# Nanobody variants against a PRC-barrel domain-containing protein from Eubacteriales

The target is a PRC-barrel domain-containing protein from Eubacteriales, possibly one domain of a longer chain.

Target sequence: MTRFSRLRQKEVVNIMDGARLGVVCDLVIDESCGKICAIVVPGQLRFSVFFKGERDTVIPWQNIRKIGEDVVLVEADIGGIPNYRD

Starting nanobody, the first template: QVQLVESGGGLVQAGGSLRLSCAASGSISRILLMGWYRQAPGKQRELVAAIISGSELIYADSVKGRFTLSRDNAKNTVYLQMNSLKPEDTAVYYCNVATINNYWGQGTQVTVSS

Backbone model:
């Protein structure tokens, strides 16, 4: 059991390569059933010269391998993960 | 800046054991993940075992019960004890330390012959 305020303090690390993806900033929720469908990690600001140019990384809940005390481990396919803006 | 020193790889017959070590030194910020990955020829690199959040252990399903990861907290060193080795464990094993930056060792070959 965890609160979103605690979840937002955790670093997201890709289990595929150990890369830090960022900190959880948002959730995707299915309003029809109240399920959390994904966590959202903000896009890398260093790769964007514009605030509107960044894309959030949406990680489906099923891709979360473990939620630790300081770290959320996810399985993400590096370089092939589509960003969604819906 | 972080330096990783790996040791312990080699050639071993199936059913045998090896112990890998990885020592991290330098200006080490908060460690998010420290552990071992492996890559066999023609395959994607995969996590073998890691310590996350300083204390939680994660193992790949294929190695659970056979491999044991341990840590010497005073030395920022992790050890991978590999028992009951199989030919499919043959790979280059890489130490990884994830902080805000991601650091990799140069890799150590583990070869398991039948």
């Amino acid at each position: 059991m965890t609160r979103f305020s605690r979840l937002r303090q955790k670093e997201v690390v890709n289990i595929m390569d150990g890369a830090r993806l960022g900190v959880v900033c948002d959730l995707v929720i299915d309003e029809s059933c109240g399920k959390i469908c994904a966590i959202v990690v903000p896009g890398q600001l260093r790769f964007s010269v514009f605030f509107k140019g960044e894309r959030d990384t949406v990680i489906p809940w099923q891709n979360i391998r473990k939620i630790g005390e300081d770290v959320v481990l996810v399985e993400a396919d590096i370089g092939g993960i589509p960003n969604y803006r819906d | 800046q972080v330096q990783l020193v790996e040791s312990g790889g080699g050639l071993v017959q199936a059913g045998g054991s090896l112990r890998l070590s990885c020592a991290a030194s330098g200006s080490i910020s908060r460690i998010l993940l420290m552990g071992w990955y492996r890559q066999a020829p023609g395959k994607q690199r995969e996590l073998v075992a890691a310590i996350i959040s300083g204390s939680e252990l994660i193992y790949a399903d294929s190695v659970k019960g056979r491999f044991t990861l341990s840590r010497d907290n005073a030395k920022n060193t992790v050890y991978l004890q590999m028992n009951s080795l199989k030919p499919e464990d043959t790979a280059v094993y890489y130490c990884n330390v994830a902080t805000i930056n991601n650091y990799w060792g140069q890799g150590t070959q583990v070869t398991v012959s039948s």

Every structure and every binding outcome described here was computed; none was measured at the bench. Residues are numbered sequentially along each chain as shown.

## Leu32→Phe / Glu56→Met

This variant replaced Leu32 in CDR1 with Phe and Glu56 in CDR2 with Met. It underperformed the template in silico by a wide margin, so the template stayed unchanged. In the template, Leu32 packed against the target's Glu11, Val13, Arg20 and Val71, while Glu56 lay against Lys66 and Gly68 and its side chain hydrogen-bonded to the backbone of Glu69. For the variant, the model could not settle on a trustworthy placement, so no new contacts can be read. Met cannot replace the charge of Glu, and Phe is bulkier than Leu; either change may have hurt, and the pair does not show which.

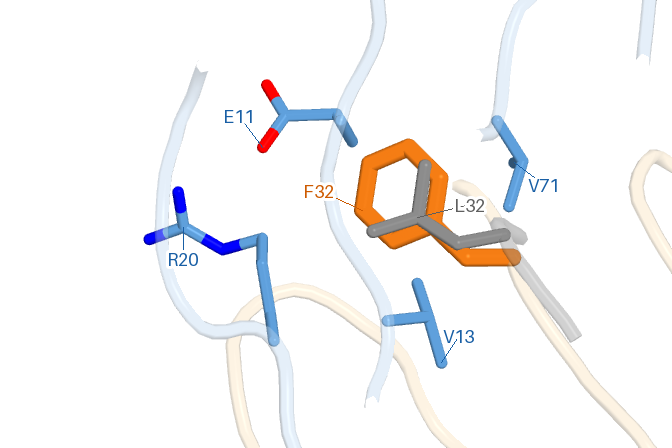
Close-up of Leu32→Phe with target residues Glu11, Val13, Arg20 and Val71; the old side chain is gray, the new one orange and the target's residues blue. These views use one predicted model apiece and draw its polar contacts as dashes; the text follows the consensus of the predictions, so the two can differ.

## Ala98→Thr

Here a single CDR3 residue, Ala98, became Thr. The variant came out ahead in the prediction and became the new template. Ala98 had only packed on the target's Gly18. Thr98 instead packed on Val13, and its side chain hydrogen-bonded to the backbone of Gly18. Elsewhere, the binder's Arg30 gained a salt bridge with the target's Asp70. The likely reason is that Thr offers both a methyl group for a greasy neighbor and a hydroxyl for the backbone, whereas Ala has no polar group to offer.

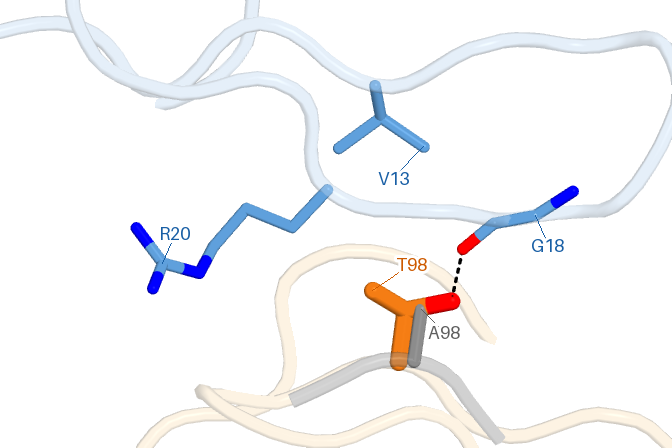
Close-up of Ala98→Thr with target residues Val13, Gly18 and Arg20.

## Thr99→Ile

The next mutation, one position along in CDR3, turned Thr99 into Ile. It came out behind in the prediction, and the template was kept. Thr99 had only grazed the target's Arg20, and Ile99 did no more. The binder's Asn102 even gained packing on Gly18. The contacts therefore do not explain the drop. Exchanging a polar side chain for a greasy one that finds no greasy partner may carry a cost, but that is only a guess.

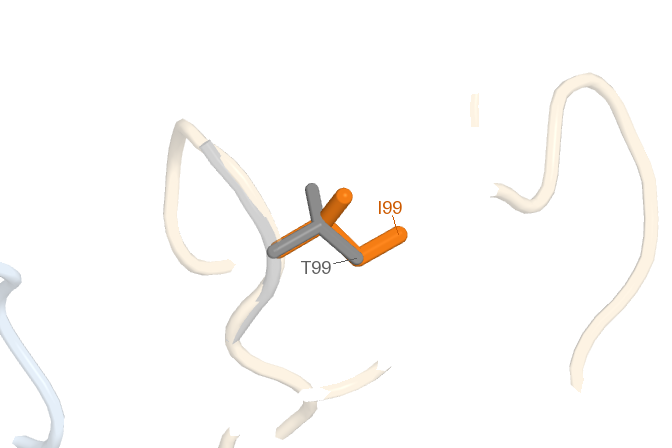
Close-up of Thr99→Ile, with no target residue close enough to be drawn.

## Ser53→Asn / Asn96→Ser

This variant paired Ser53→Asn in CDR2 with Asn96→Ser in CDR3. It underperformed in silico, leaving the template as it was. Ser53 had packed on the target's Asp70, with side-chain hydrogen bonds to the backbone of Asp70 and Val71. Asn53 kept those bonds and also packed on Glu69 and Val71. Asn96 had lightly touched Asp17 and Gly18; Ser96 had no lasting contact. Nearby, Ile52 lost its packing on Val71, and Asn102 lost its hydrogen bond to the backbone of Asp17. The smaller Ser96 may simply reach less far, but the two mutations cannot be separated.

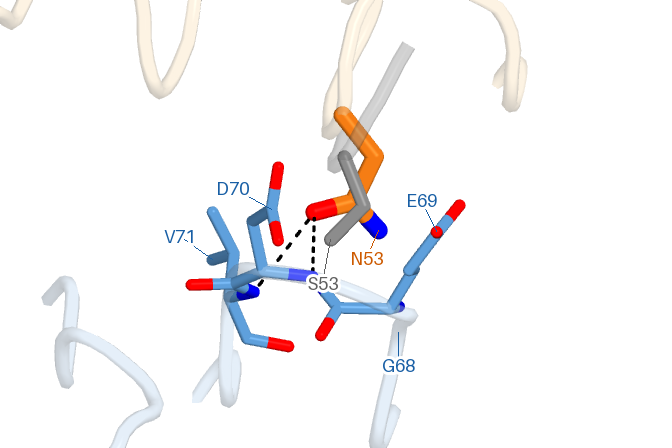
Close-up of Ser53→Asn with target residues Gly68, Glu69, Asp70 and Val71.

## Ser53→Trp / Ile100→Pro

Ser53 was changed again, this time to Trp, together with Ile100→Pro in CDR3. In the prediction the variant fell far behind the template, which was retained. Trp53 lost both of Ser53's backbone hydrogen bonds and only brushed Asp70. Pro100 touched Arg20 as faintly as Ile100 had. The salt bridge between the binder's Arg30 and the target's Asp70 also disappeared. Trp is far larger than Ser and may fit poorly here, though the change to Pro could equally be to blame.

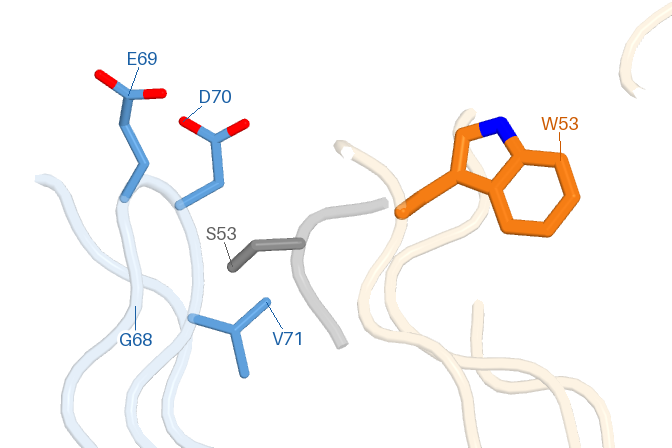
Close-up of Ser53→Trp with target residues Gly68, Glu69, Asp70 and Val71.

## Arg30→Tyr / Ile58→Met

This variant joined Arg30→Tyr in CDR1 to Ile58→Met in CDR2. It came out behind in the prediction, and the template did not change. Arg30 had formed a salt bridge with the target's Asp70; Tyr30 packed on that residue and hydrogen-bonded to it. Met58 kept Ile58's packing on Lys66 and Leu73 and added Ile15, but Ile52 lost Val71. One possible cost is that neutral Tyr gives up the charge attraction to acidic Asp70. The extra contact made by Met58 did not rescue the pair.

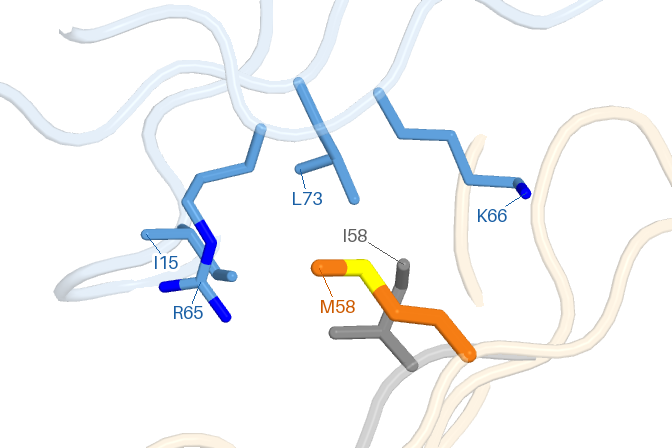
Close-up of Ile58→Met with target residues Ile15, Arg65, Lys66 and Leu73.

## Ser53→Gly

In this variant Ser53 was cut back to Gly, with nothing else altered. It performed about level with the template in silico, so the template was kept. Gly53 has no side chain with which to make Ser53's hydrogen bonds to the backbone of Asp70 and Val71, and it only skimmed those two residues. Thr98 gained packing on Gly18. The near-tie suggests that the hydrogen bonds from Ser53 added little to the predicted binding overall.

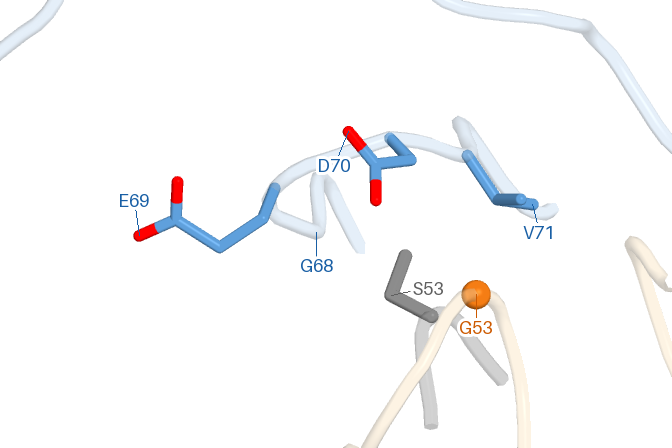
Close-up of Ser53→Gly with target residues Gly68, Glu69, Asp70 and Val71.

## Thr98→Asn

The mutation here returned to CDR3, changing Thr98 to Asn. The variant underperformed the template heavily in silico and was dropped. Asn98 kept the side-chain hydrogen bond to the backbone of Gly18 but lost the packing on Val13. Leu32 also let go of Val13, Arg20 and Val71. There were gains: Leu33 packed on Leu73, Ile58 packed on Arg65, and the backbone of Thr99 hydrogen-bonded to Arg20. They did not make up the difference. Asn is more polar than Thr and lacks its methyl group, which probably suits greasy Val13 less well.

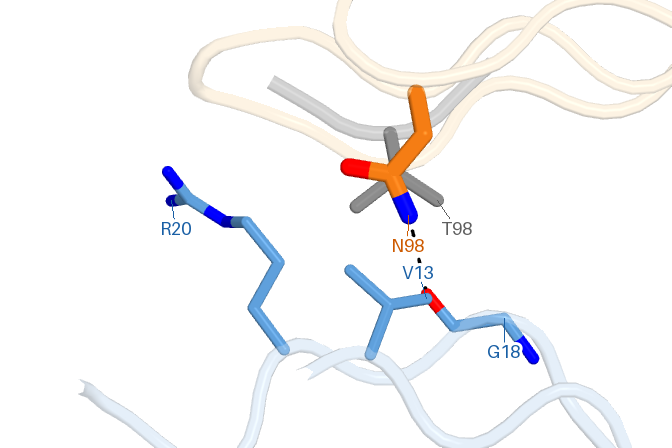
Close-up of Thr98→Asn with target residues Val13, Gly18 and Arg20.

## Ile52→Val

Ile52, in CDR2, was trimmed to Val. The prediction put this variant roughly even with the template, which stayed in place. Ile52 had packed on the target's Lys66, Val71 and Leu73; Val52 kept the last two and lost Lys66. Ser53 gave up its hydrogen bonds to the backbone of Asp70 and Val71 but formed one with the side chain of Asp70, as did the backbone of Gly54. Val is smaller than Ile, which fits the lost contact, and the new bonds to Asp70 may have offset it.

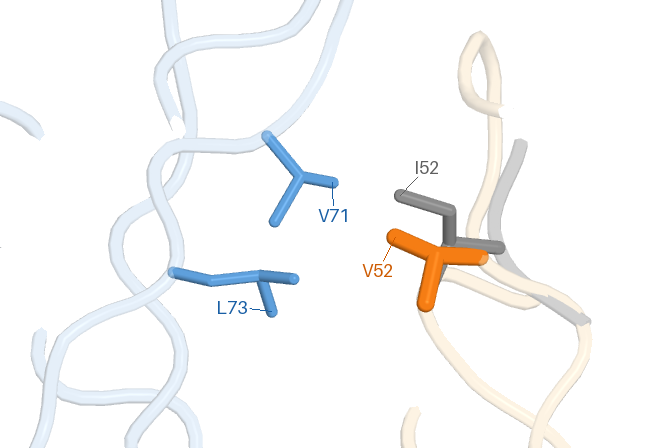
Close-up of Ile52→Val, with the old binder laid onto the new pose and target residues Val71 and Leu73 drawn.

## Leu32→Ile / Ser53→Arg

This variant combined Leu32→Ile in CDR1 with Ser53→Arg in CDR2. It came out far behind in the prediction, and the template held. Ile32 still packed on Glu11 and Arg20 but lost Val13 and Val71. Arg53 formed a salt bridge with Glu11 and packed on Asp70, without Ser53's backbone hydrogen bonds. Meanwhile Arg30 lost its salt bridge with Asp70, and Ile52 lost Lys66. A second Arg near the same acidic residues may compete with the first, so the new salt bridge need not be a net gain. The share owed to Ile32 is unknown.

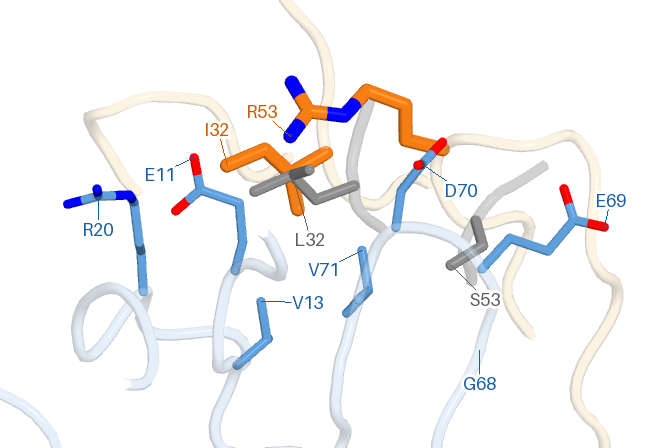
Close-up of Leu32→Ile and Ser53→Arg with target residues Glu11, Val13, Arg20, Gly68, Glu69, Asp70 and Val71.

## Ser53→Trp / Ile58→Val

Trp was placed at position 53 once more, now alongside Ile58→Val, also in CDR2. The variant underperformed in silico, and the template was not replaced. Trp53 found no lasting contact with the target, while Val58 kept Ile58's packing on Lys66 and Leu73. Bulky Trp again seems a poor match for this spot, although the smaller Val58 could have contributed.

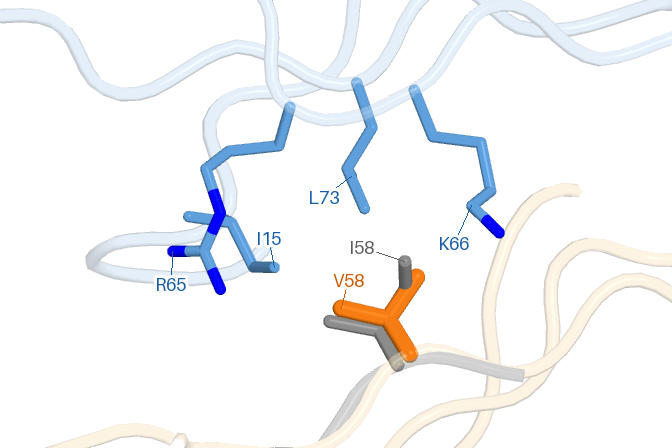
Close-up of Ile58→Val with target residues Ile15, Arg65, Lys66 and Leu73.

## Ile52→Phe / Ser53→Gly

Two neighbors in CDR2 changed together: Ile52 to Phe and Ser53 to Gly. This variant outperformed the template in silico and took its place. Phe52 packed on the same three target residues as Ile52: Lys66, Val71 and Leu73. Gly53 only grazed Val71. Ile58 gained packing on Arg65 and Asn102 on Gly18, while the salt bridge from Arg30 to Asp70 was lost. Since Ser53→Gly alone had made almost no difference, the larger, aromatic Phe52 is the likelier source of the gain, but it was not tested without Gly53.

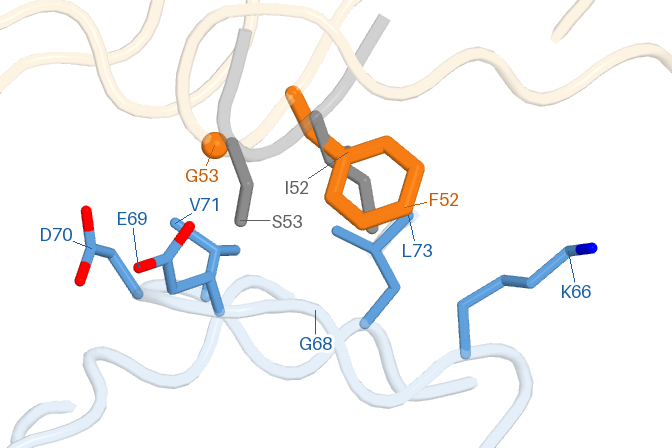
Close-up of Ile52→Phe and Ser53→Gly with target residues Lys66, Gly68, Glu69, Asp70, Val71 and Leu73.

## Ile58→Tyr

With Phe52 and Gly53 now in the template, Ile58 was changed to Tyr. The result was nearly indistinguishable from the template in the prediction, so Ile58 remained. Ile58 had packed on Arg65, Lys66 and Leu73. Tyr58 kept Lys66 and Leu73 but exchanged Arg65 for Ile15. Tyr is large and partly greasy, so it can plausibly cover this surface about as well as Ile.

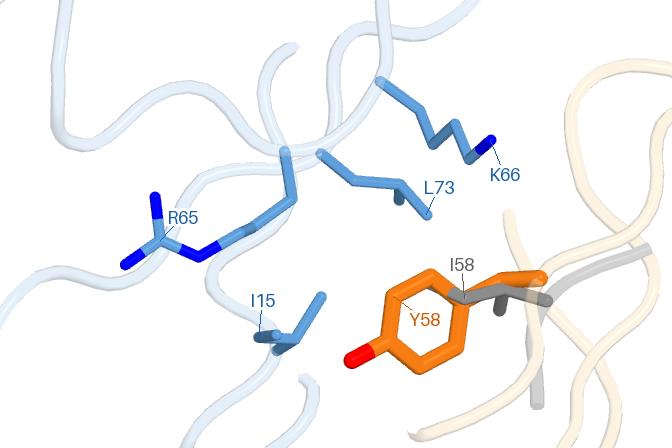
Close-up of Ile58→Tyr with target residues Ile15, Arg65, Lys66 and Leu73.

## Leu32→Ile / Thr98→Val

This variant carried Leu32→Ile in CDR1 and Thr98→Val in CDR3. It underperformed by a large margin in silico, and the template was kept. Ile32 held on to Glu11, Arg20 and Val71 but lost Val13. Val98 packed on Gly18 and Arg20, losing both Val13 and the hydrogen bond to the backbone of Gly18. New hydrogen bonds ran from the backbone of Leu57 to Lys66, from the backbone of Ile100 to Arg20, and from the side chain of Asn102 to the backbone of Gly18. Val is close to Thr in size but has no hydroxyl, a likely part of the cost; Ile32 may account for the rest.

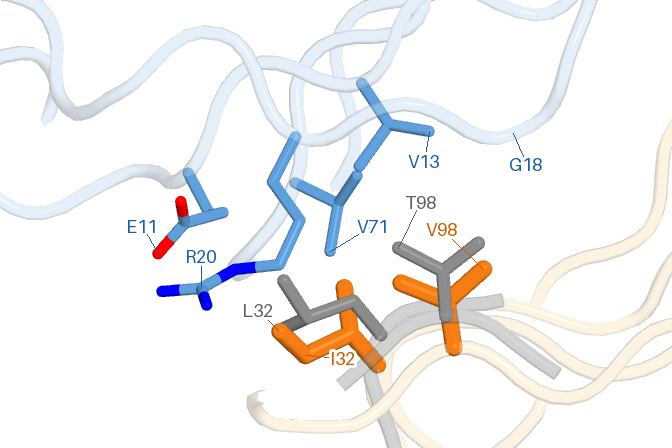
Close-up of Leu32→Ile and Thr98→Val with target residues Glu11, Val13, Gly18, Arg20 and Val71.

## Asn96→Tyr

Asn96, in CDR3, was enlarged to Tyr. The variant came out behind in the prediction, and the template stood. Asn96 had made only light contact with Asp17 and Gly18, whereas Tyr96 packed on Gly18 and its side chain hydrogen-bonded to that residue's backbone. In exchange, Thr98 lost Val13, and Asn102 lost both its packing on Gly18 and its hydrogen bond to the backbone of Asp17. The bulk of Tyr probably disturbed neighbors that were already well placed.

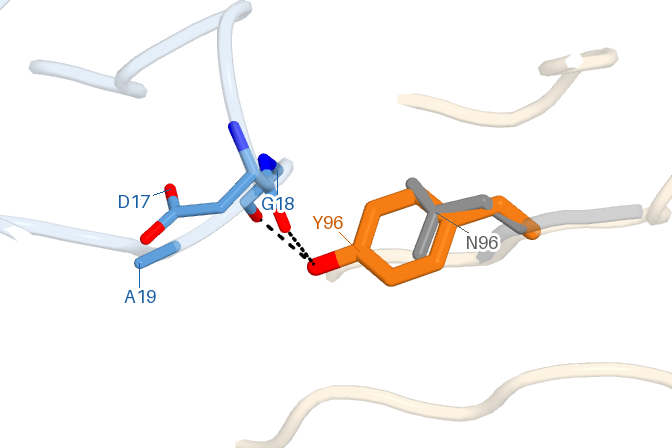
Close-up of Asn96→Tyr with target residues Asp17, Gly18 and Ala19.

## Phe52→Val / Glu56→Asp

This variant changed two CDR2 residues, Phe52 to Val and Glu56 to Asp. It underperformed in silico, and the template was retained. Val52 kept Val71 and Leu73 but lost Lys66. Asp56 packed on Lys66, giving up Gly68 and the side-chain hydrogen bond to the backbone of Glu69. Asn102 lost its packing on Gly18. Both new side chains are shorter than the ones they replaced, which may explain the lost reach, but the effects cannot be divided between them.

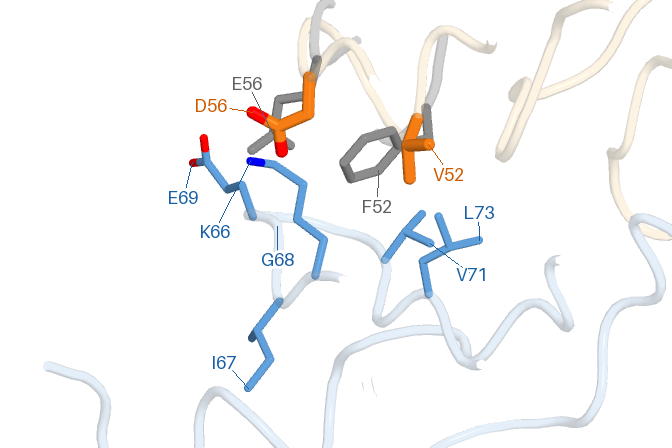
Close-up of Phe52→Val and Glu56→Asp with target residues Lys66, Ile67, Gly68, Glu69, Val71 and Leu73.

## The best design

The best design carries Ala98→Thr, Ile52→Phe and Ser53→Gly. It outperforms the starting nanobody in silico, and its modelled interface is held with moderate confidence.

Best design: QVQLVESGGGLVQAGGSLRLSCAASGSISRILLMGWYRQAPGKQRELVAAIFGGSELIYADSVKGRFTLSRDNAKNTVYLQMNSLKPEDTAVYYCNVTTINNYWGQGTQVTVSS

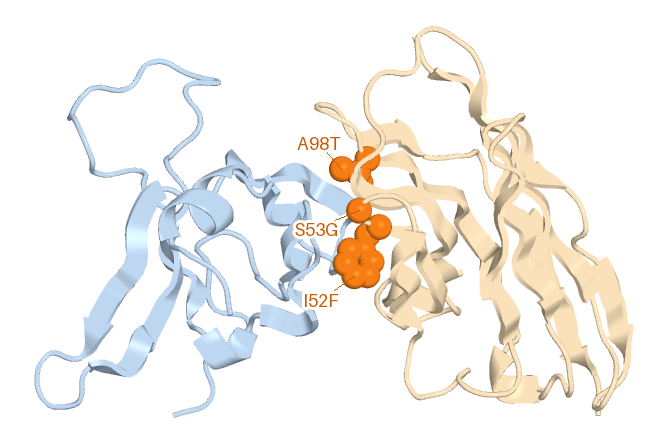
The whole final complex, with the target in pale blue, the binder in pale orange and the side chains that differ from the start as orange spheres.

## What this target wants from a binder

The predictions favor a binder that covers the target's greasy residues, Val13, Ile15, Val71 and Leu73, while using small polar groups to reach the backbone at Asp17, Gly18 and Glu69.

Position 98 gives the clearest lesson. Thr, which combines a methyl group with a hydroxyl, was favored over Ala and strongly over Asn; Val also did badly, though alongside Ile32. At position 52 a greasy side chain is needed over Lys66, Val71 and Leu73. Phe looks best, with the caveat that it arrived with Gly53, while Ile and Val were about equal in the earlier template. Position 58 accepts Ile or Tyr over Lys66 and Leu73; Met and Val appeared only in weaker pairs.

Leu32 is worth keeping for its packing on Glu11, Val13, Arg20 and Val71, since both Phe and Ile came in pairs that fell far behind. Glu56 is also best kept, because Met and Asp each appeared in losing pairs. Asn102 supports the Gly18 edge, and Tyr37, Leu47 and Trp104 add framework contacts to Ile15, Asp17 and Gly18; none of these four was varied.

At position 53, small is safe: Ser and Gly scored alike, whereas variants with Asn, Arg or Trp all lost ground, always with a second mutation present. Large side chains at position 96 and a greasy one at 99 are best avoided. New contacts are not a gain in themselves, as Tyr96 showed when it made its own and cost its neighbors theirs. Nor does the salt bridge from Arg30 to Asp70 seem essential, since the best design does without it.